The target is a DUF6429 family protein from a species of Streptococcus; the sequence shown may be one domain of it.

Target sequence: MVKRSAEQAQLDLTLALMYLNRFRERLPKSWGDVKAPYQSWKDYDFDVINQLDEDALIYQSSHRAKYITLTEDGIARAKAILSELEIEDFDF

Starting binder, a nanobody numbered sequentially along its chain: QVQLQESGGGLVQAGGSLRLSCAASGRTGLILVMGWFRQAPGKEREFVAAVLRITGTTYNADSVKGRFTISRDNAKNTVSLQMNSLKPEDTAVYYCAANAPDDESGNTRDYWGQGTQVTVSS

Predicted complex (target, then binder):
């Protein structure tokens, strides 16, 4: 088992929390089967948010936005972290 | 807060192709999804295709699957619809649409372009 630095752990655990607390906006029915992307509250350390955004694991529309959007890479990374920690994944 | 401008409509023979484009301006970073709807005379507006801005996931209505391809260019804030194997029943006004929050408050709404006419002749 490869140990990660405390700095990397902070990034990974924050991303995992964003995934666990994810939500999806409801689109009007006219959009049919289209599903909005997963979002999460931007309620974490500013430097961590910026690093996750720079790494393309999340997207933030501005520094003042209340939400971030999880990218496909971010979701995949979060799922890998949950698996390593033996945390059950779930769908809403 | 988001403005949409379509281009690329016109007259084309059945079996032909046409490429629509839509440029977004304003608070484009907030856009969740962009897409195309169409409205033929006397009919209700119907969904055609959509793409999620951040992930690039695409959706197509069954009536256009295999014939239309939606694509995005986030650097230019544009979405395009490549329409192939056009049929007379594809004749309609095509509207670019986007769903986005009004601002950072989180309340979402649909934004619409003015529409572009596509006419497919027999």
């Amino acid at each position: 088992m490869v140990k990660r630095s405390a700095e990397q752990a902070q990034l990974d655990l924050t991303l995992a929390l964003m995934y666990l607390n994810r939500f999806r906006e409801r689109l009007p029915k006219s959009w049919g089967d289209v599903k909005a992307p997963y979002q999460s509250w931007k309620d974490y350390d500013f430097d961590v948010i910026n690093q996750l955004d720079e790494d393309a694991l999340i997207y933030q529309s501005s520094h003042r936005a209340k939400y971030i959007t999880l990218t496909e890479d971010g979701i995949a990374r979060a799922k890998a972290i949950l698996s390593e920690l033996e945390i059950e994944d779930f769908d809403f | 807060q988001v403005q949409l401008q379509e281009s690329g409509g016109g007259l084309v023979q059945a079996g032909g192709s046409l490429r629509l484009s839509c440029a977004a301006s304003g608070r484009t970073g907030l856009i969740l999804v962009m897409g195309w709807f169409r409205q033929a005379p006397g009919k209700e507006r119907e969904f055609v295709a959509a793409v999620l801005r951040i992930t690039g996931t695409t959706y197509n209505a069954d009536s256009v699957k295999g014939r239309f391809t939606i694509s995005r260019d986030n650097a230019k804030n544009t979405v395009s619809l490549q329409m192939n194997s056009l049929k007379p029943e594809d004749t309609a006004v095509y509207y670019c649409a986007a769903n986005a929050p009004d601002d950072e408050s989180g309340n979402t709404r649909d934004y619409w372009g003015q529409g572009t006419q596509v006419t497919v002749s027999s």

Nothing here was measured in a laboratory: the structures are computed, and each effect is judged from how well a structure prediction model rates the interface.

## Design 1: L32M with A98L

The running best is, for now, the starting nanobody. Two substitutions are made in it. L32, in CDR1, packs against the target's E25 and P37. A98, in CDR3, only grazes the target's W31. Both replacements are hydrophobic, like the residues they replace.

All told, the L32M and A98L variant is predicted to bind the target much more weakly, so the starting design remains the running best. M32 keeps E25 but loses P37, while L98 still only grazes W31. E104 and T108, both in CDR3, also lose their packing on the target's A65 and E25. A poorer fit of the reshaped side chains may be to blame, but the pair cannot be separated.

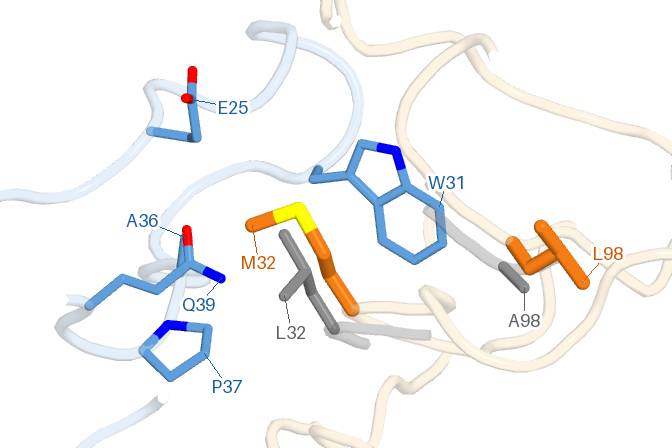
Close-up of L32M and A98L, with the old side chains in gray, the new ones in orange and the target's E25, W31, A36, P37 and Q39 in blue. Dashes in these pictures mark polar contacts in a single prediction; only those that persist from model to model count as bonds in the text.

## Design 2: L52Q

L52 sits in CDR2 and packs on the target's P37. The substitution exchanges a greasy side chain for a polar one of similar length.

Engineered into the running best, the L52Q mutation is predicted to tighten binding to the target, and it is carried forward. Q52 still packs on P37, and its side chain now hydrogen-bonds to the backbone of the target's K35 and A36. Y59 of the binder gains packing on K35, although F47 loses W31 and T55 loses E72. The likely benefit is that glutamine can satisfy exposed backbone polar groups, which leucine cannot.

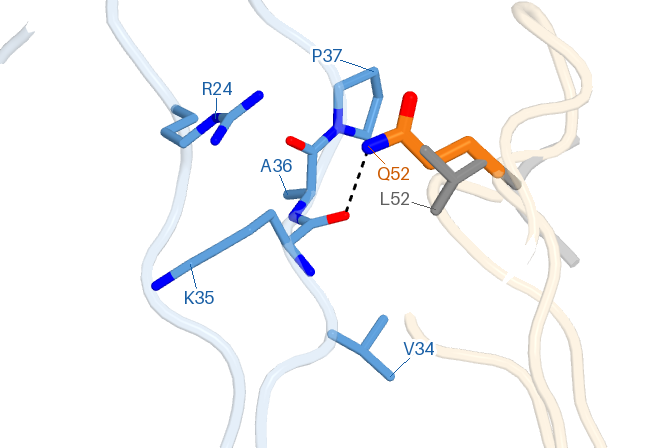
Close-up of L52Q, showing the target's R24, V34, K35, A36 and P37.

## Design 3: E104Y

E104, in CDR3, hydrogen-bonds to the target's S62 and packs on A65. Tyrosine removes its negative charge and adds an aromatic ring.

The binder is altered by E104Y. Its grip on the target is, by prediction, kept as it was, and the running best does not change. Y104 makes no lasting contact with the target at all. Losing both of E104's contacts without a visible penalty suggests that they contribute little here.

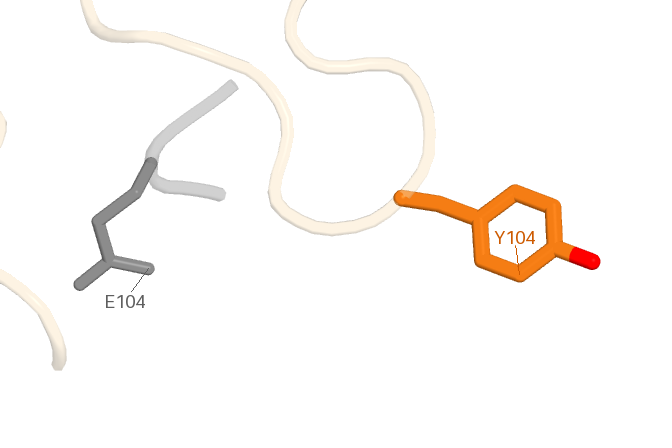
Close-up of E104Y, with the old binder laid onto the new pose and no target residue close enough to be drawn.

## Design 4: Y59Q

The binder's Y59, in CDR2, packs on the target's V34 and K35. Glutamine is polar too, but it is smaller and has no ring.

Grafting Y59Q onto the running best is predicted to loosen its grip on the target, so Y59 stays. Q59 keeps V34 and gains a hydrogen bond to the target's D33, but its packing on K35 is gone. Nearby, T57 picks up a hydrogen bond to the target's E72. These new polar contacts apparently do not make up for the lost aromatic surface.

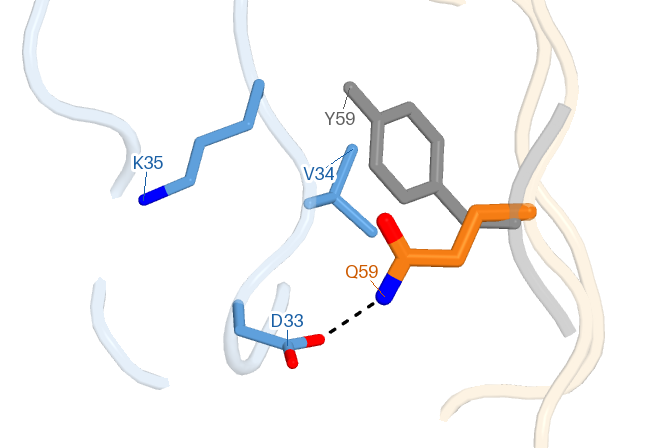
Close-up of Y59Q, showing the target's D33, V34 and K35.

## Design 5: L32I with T108I

Two substitutions come together again. L32 packs on the target's E25 and P37, and T108, in CDR3, packs on E25. Isoleucine is a branched relative of leucine, but at position 108 it replaces a polar residue with a purely hydrophobic one.

With L32I and T108I in place, binding to the target is predicted to be far weaker than for the running best, which is kept. Yet I32 touches E25, A36 and P37, and I108 still packs on E25. The losses lie elsewhere: Q52's hydrogen bond to the backbone of A36, the binder's Y59 packing on K35, and E104's packing on A65. The contacts at the two changed positions do not explain so large a drop, and neither substitution can be singled out.

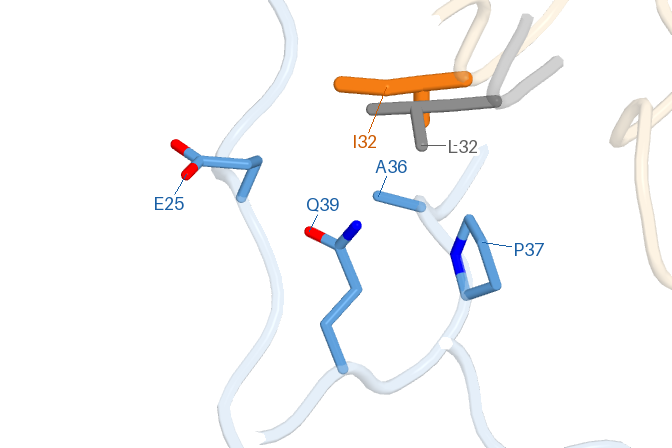
Close-up of L32I, showing the target's E25, A36, P37 and Q39.

## Design 6: P101R

P101 lies in CDR3 and has no lasting contact with the target. Arginine puts a long, positively charged side chain in its place.

It seems that P101R, when placed in the running best, is favorable to predicted binding, and it is carried forward. R101 forms a salt bridge with the target's E25, hydrogen-bonds to Q39, and packs on E25 and Y67. The only listed loss is E104's packing on A65. Opposite charges meeting at E25 offer a simple probable reason.

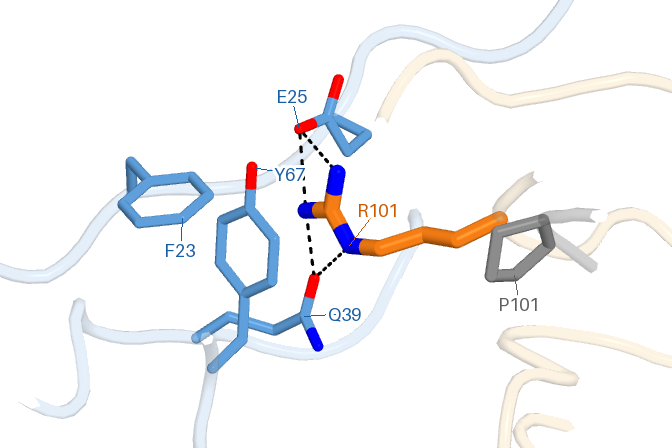
Close-up of P101R, showing the target's F23, E25, Q39 and Y67.

## Design 7: E104D with S105T

Neither of these neighboring CDR3 residues has a lasting contact with the target in the running best. Both substitutions are conservative: aspartate keeps the charge of glutamate, and threonine keeps the hydroxyl of serine.

All told, the E104D and S105T variant is predicted to bind the target no differently, and the running best stands. Neither new side chain establishes a contact. Small changes to residues that touch nothing would be expected to matter little.

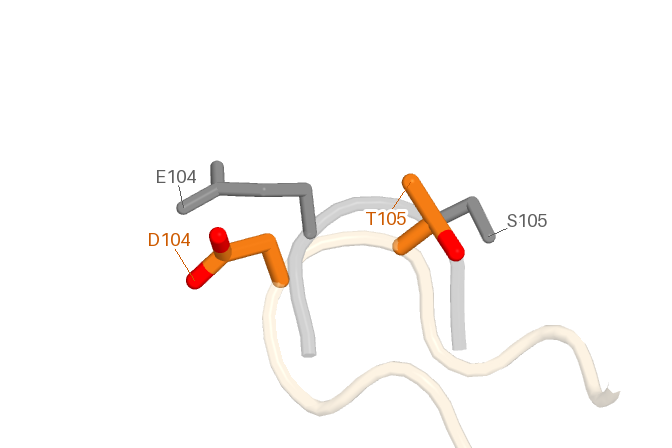
Close-up of E104D and S105T, with no target residue close enough to be drawn.

## Design 8: N99Y with E104D

N99, in CDR3, packs on the target's L27 and W31, while E104 still has no lasting contact. Tyrosine at position 99 adds a large aromatic ring, and E104D shortens an acidic side chain.

Engineered into the running best, the N99Y and E104D pair is predicted to preserve binding to the target, so it is not carried forward. Y99 packs on E25, L27, P28 and W31 and hydrogen-bonds to the backbone of R26. D104 hydrogen-bonds to S62, packs on R64 and A65, and pairs backbone to backbone with K66. Against this, L32 loses E25 and D110 loses W31. The gains are much longer than the losses, so the contacts do not explain the flat result. A longer list of contacts is no guarantee of a better prediction.

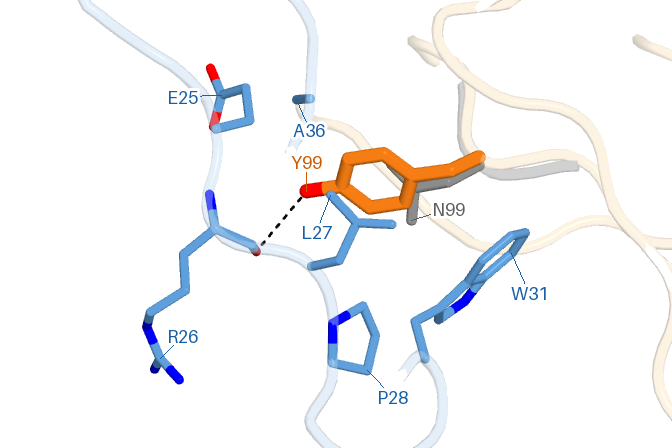
Close-up of N99Y, showing the target's E25, R26, L27, P28, W31 and A36.

## Design 9: L30G with T55S

L30, in CDR1, just brushes the target's S61. T55, in CDR2, has only marginal contact with P37, L70 and E72. Both substitutions make the side chain smaller, and glycine removes it altogether.

The binder is altered by L30G and T55S. Its grip on the target is thereby tightened, according to the prediction, and both are carried forward. The backbone of G30 now hydrogen-bonds to S61, and the backbone of neighboring G29 does so to both the target's Y59 and S61. S55 packs on E72, and V33 gains V34. Q52 gives up its hydrogen bonds to the backbone of K35 and A36, and the binder's Y59 stops packing on K35. Less bulk at position 30 may let the CDR1 backbone approach the target, but the shared result does not prove which substitution helps.

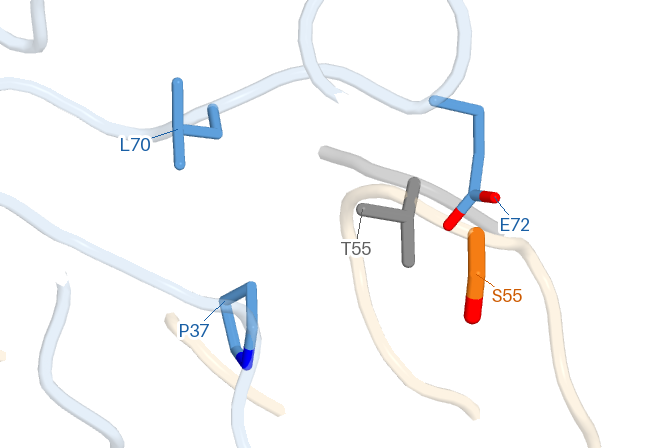
Close-up of T55S, showing the target's P37, L70 and E72.

## Design 10: Y59W

The binder's Y59 now packs on the target's D33 and V34, and its side chain hydrogen-bonds to the backbone of K35. Tryptophan is larger but also aromatic, and it too can hydrogen-bond.

Grafting Y59W onto the running best is predicted to leave its grip on the target unchanged, so tyrosine is retained. W59 packs on V34 and K35 and hydrogen-bonds to the backbone of D33. Q52 regains the backbone of K35 but loses A36, and I54 loses P37 and T69. Set beside Y59Q, this suggests that an aromatic ring is what the position needs.

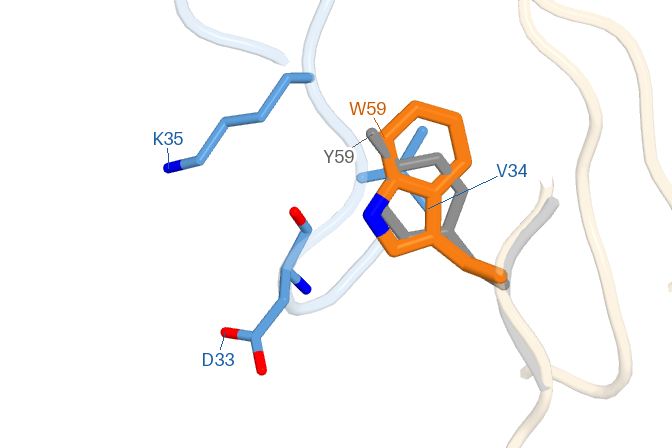
Close-up of Y59W, showing the target's D33, V34 and K35.

## Design 11: R53Y

R53, in CDR2, hydrogen-bonds to the target's Y59 and packs on it. Tyrosine gives up the positive charge and the long, flexible chain.

With R53Y in place, binding to the target is predicted to be about the same as for the running best, which is kept. Y53 has no lasting contact with the target. R53's interaction therefore looks dispensable, at least in this model.

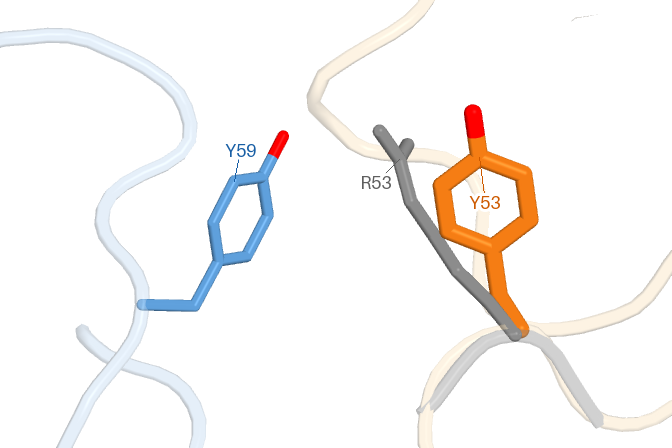
Close-up of R53Y, showing the target's Y59.

## Design 12: D102E

D102, in CDR3, comes only marginally close to the target's Y67. Glutamate has the same charge on a slightly longer side chain.

It seems that D102E, when placed in the running best, is unfavorable to predicted binding, so D102 stays. E102 has no lasting contact. The backbone hydrogen bonds from G29 and G30 to the target's Y59 and S61 disappear, although Q52 gains the backbone of K35 and R101 packs on E25. The extra length may disturb the local fit, but the contacts do not show how the effect reaches CDR1.

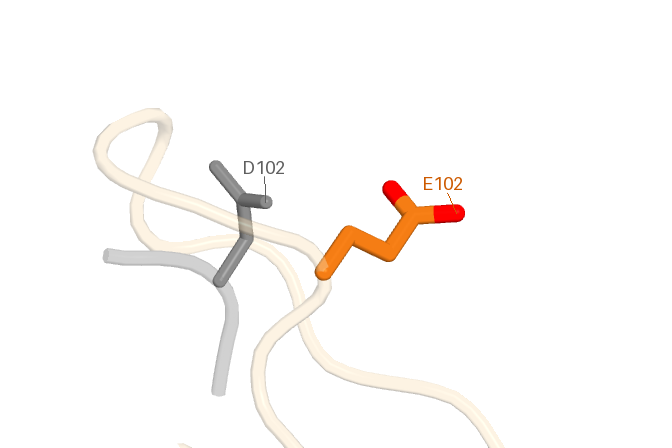
Close-up of D102E, with no target residue close enough to be drawn.

## Design 13: D103I

D103, in CDR3, is well connected: it hydrogen-bonds to the target's S61, S62 and Y67, packs on A65, and pairs backbone to backbone with K66. Isoleucine is hydrophobic and uncharged.

All told, the D103I variant is predicted to bind the target more weakly, and the running best stands. I103 packs on S62 and A65 and keeps the backbone pairing with K66, but the hydrogen bonds to S61, S62 and Y67 are gone. So are those made by the backbone of G29 and G30. The probable reason is that isoleucine's side chain cannot hydrogen-bond to this polar patch.

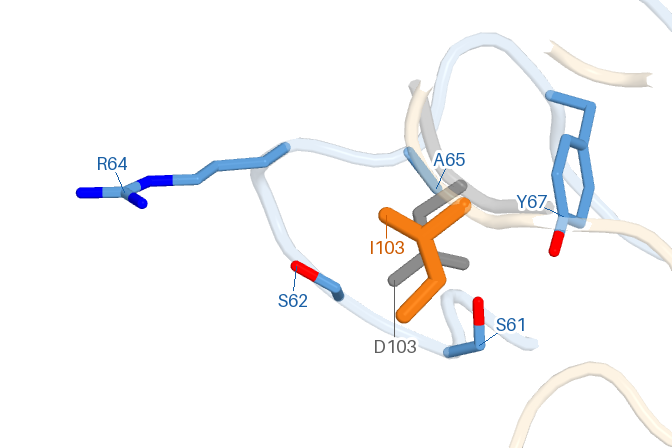
Close-up of D103I, showing the target's S61, S62, R64, A65 and Y67.

## Design 14: R101Y

R101 now packs on the target's F23, Q39 and Y67, forms a salt bridge with E25, and hydrogen-bonds to Q39. Its backbone also hydrogen-bonds to Y67. Tyrosine can pack and hydrogen-bond, but it carries no positive charge.

Engineered into the running best, the R101Y mutation is predicted to loosen binding to the target severely, so R101 is retained. Y101 hydrogen-bonds to E25 and Q39 and packs on E25, Q39 and Y67. Q52 regains the backbone of K35 and A36, but the G29 and G30 backbone hydrogen bonds are lost. The missing charge opposite E25 is a likely part of the cost.

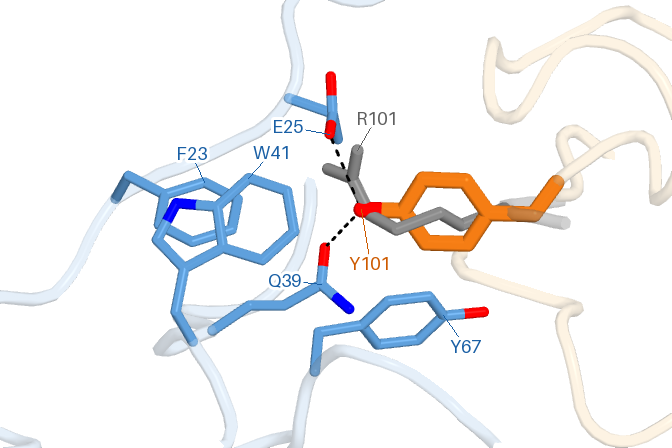
Close-up of R101Y, showing the target's F23, E25, Q39, W41 and Y67.

## Design 15: G35W

G35, at the end of CDR1, barely reaches the target's W31. Tryptophan replaces the smallest residue with the largest.

The binder is altered by G35W. Its grip on the target is predicted to be kept as it was, and the running best does not change. W35 packs on L27 and W31 and hydrogen-bonds to the backbone of W31. L32 gains Q39, F47 gains the target's G32, and W112 gains W31. In exchange, V33 loses W31, F37 loses S30, and F47 loses V34. The new aromatic contacts seem to be offset by those given up around them.

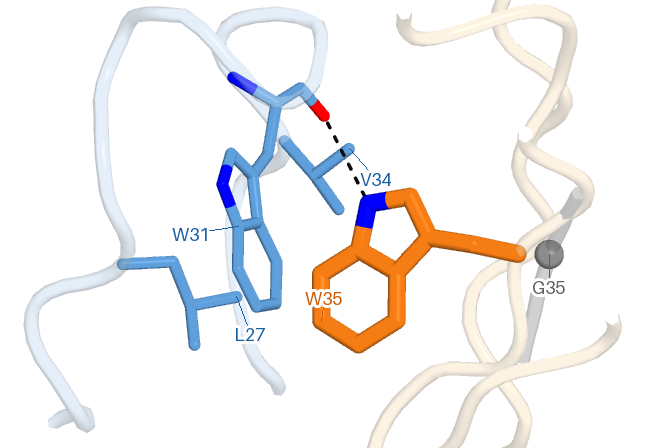
Close-up of G35W, showing the target's L27, W31 and V34.

## Design 16: G30N

G30 hydrogen-bonds to the target's S61 through its backbone. Asparagine adds a polar side chain where there was none.

Grafting G30N onto the running best is predicted to loosen its grip on the target greatly, so glycine stays. N30 still hydrogen-bonds to S61, but now through its side chain. The backbone of G29 loses S61, Q52 loses A36, and I54 loses P37, while Q52 gains the backbone of K35 and R101 packs on E25. The added bulk may be poorly tolerated here, even when it is polar.

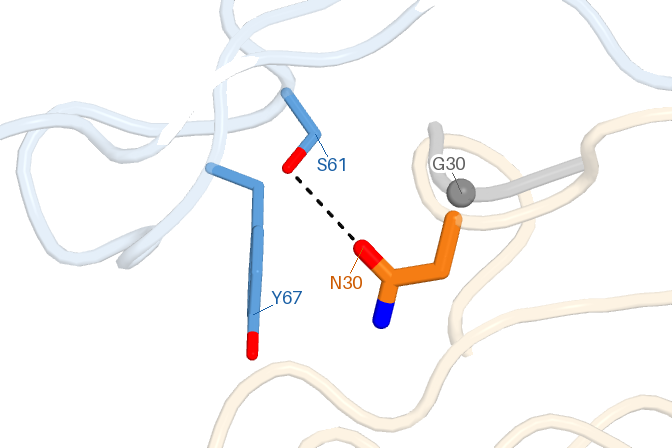
Close-up of G30N, showing the target's S61 and Y67.

## Design 17: L32Y

L32 packs on the target's E25 and P37. Tyrosine is bulkier, with a ring and a hydroxyl group.

With L32Y in place, binding to the target is predicted to be weaker than for the running best, and leucine is retained. Y32 packs on L27, A36 and P37 but leaves E25. V33 loses V34, Q52 loses A36, and R53 loses its hydrogen bond to the target's Y59, while Q52 gains the backbone of K35. The larger ring may displace its neighbors.

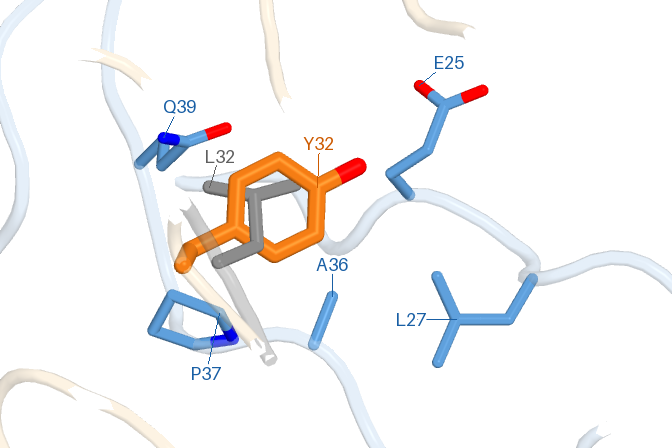
Close-up of L32Y, showing the target's E25, L27, A36, P37 and Q39.

## Design 18: L32Q

The same leucine, with the same contacts to E25 and P37, is now replaced by glutamine, which is similar in size but polar.

It seems that L32Q, when placed in the running best, is inconsequential for predicted binding, so it is not carried forward. Q32 keeps P37 and loses E25. Together with L32Y, this hints that size matters more than greasiness at this position.

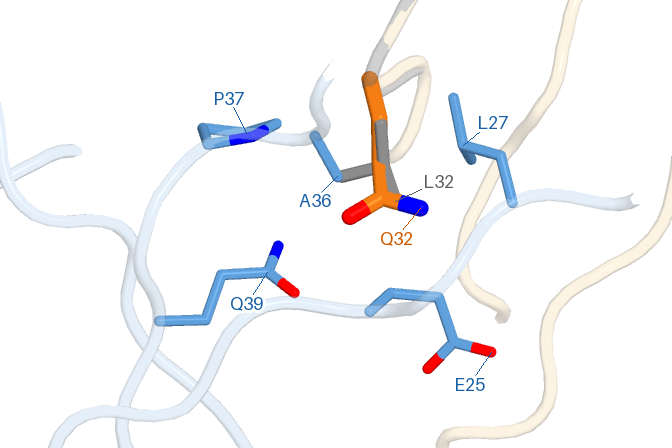
Close-up of L32Q, showing the target's E25, L27, A36, P37 and Q39.

## Design 19: E104D with T108P

E104 now forms a salt bridge with the target's R64, and T108 hydrogen-bonds to E25 and packs on it. Aspartate keeps the acid on a shorter side chain, whereas proline removes threonine's hydroxyl and stiffens the backbone.

All told, the E104D and T108P variant is predicted to bind the target much more weakly, and the running best stands. D104 packs on R64 and A65 without the salt bridge, and P108 packs on E25 without the hydrogen bond. The G29 and G30 backbone hydrogen bonds vanish, while Q52 gains the backbone of K35 and R101 packs on E25. E104D was harmless in two earlier pairs, so suspicion falls on T108P, though it was never tried alone.

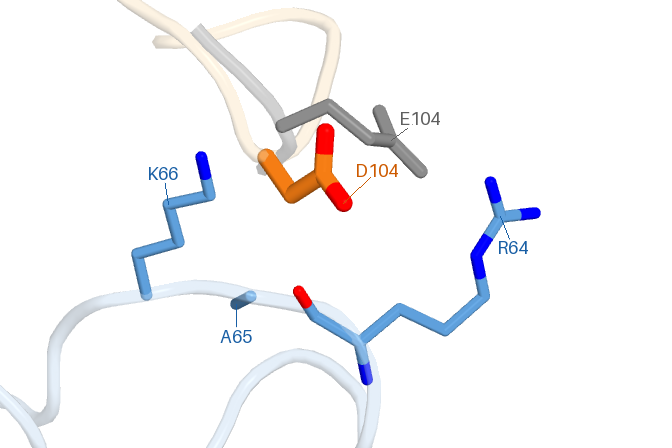
Close-up of E104D, showing the target's R64, A65 and K66.

## The best design

The best design overall is the starting nanobody with L52Q, P101R, L30G and T55S. It is predicted to bind far more strongly than the starting design.

Final sequence: QVQLQESGGGLVQAGGSLRLSCAASGRTGGILVMGWFRQAPGKEREFVAAVQRISGTTYNADSVKGRFTISRDNAKNTVSLQMNSLKPEDTAVYYCAANARDDESGNTRDYWGQGTQVTVSS

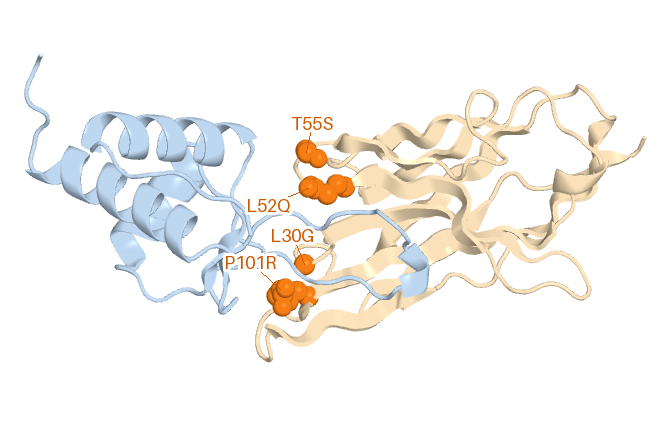
The whole final complex, with the target in pale blue, the binder in pale orange, and the side chains that differ from the start as orange spheres.

## What this target wants from a binder

The predictions favor a positive charge opposite the target's E25. Arginine at position 101 supplies it, and tyrosine is a poor substitute. Beside it, D103 suits the polar patch of S61, S62 and Y67, where a hydrophobic side chain costs binding. D102 is best left alone, since even one extra carbon is unfavorable.

In CDR2, a polar side chain at position 52 is favored over leucine, and position 59 wants an aromatic ring: tyrosine and tryptophan are rated alike, but glutamine falls behind. In CDR1, glycine at position 30 is favored over asparagine. Its advantage over leucine is less certain, because that change came together with T55S. Position 32 accepts leucine or glutamine but not tyrosine; methionine and isoleucine appeared only in pairs that did badly. Threonine at position 108 is the cautious choice, since both replacements came in much weaker pairs.

V33, F37, F47 and A50 pack around the target's W31 and V34. They were never changed, so their importance is only inferred from their contacts.

Positions 35, 53 and 104 tolerate change, as does 99 in the one pair that tested it, but none of these changes brought a gain. What to avoid, then, is bulk at position 30, loss of charge at 101 or 103, and the assumption that more contacts mean stronger predicted binding.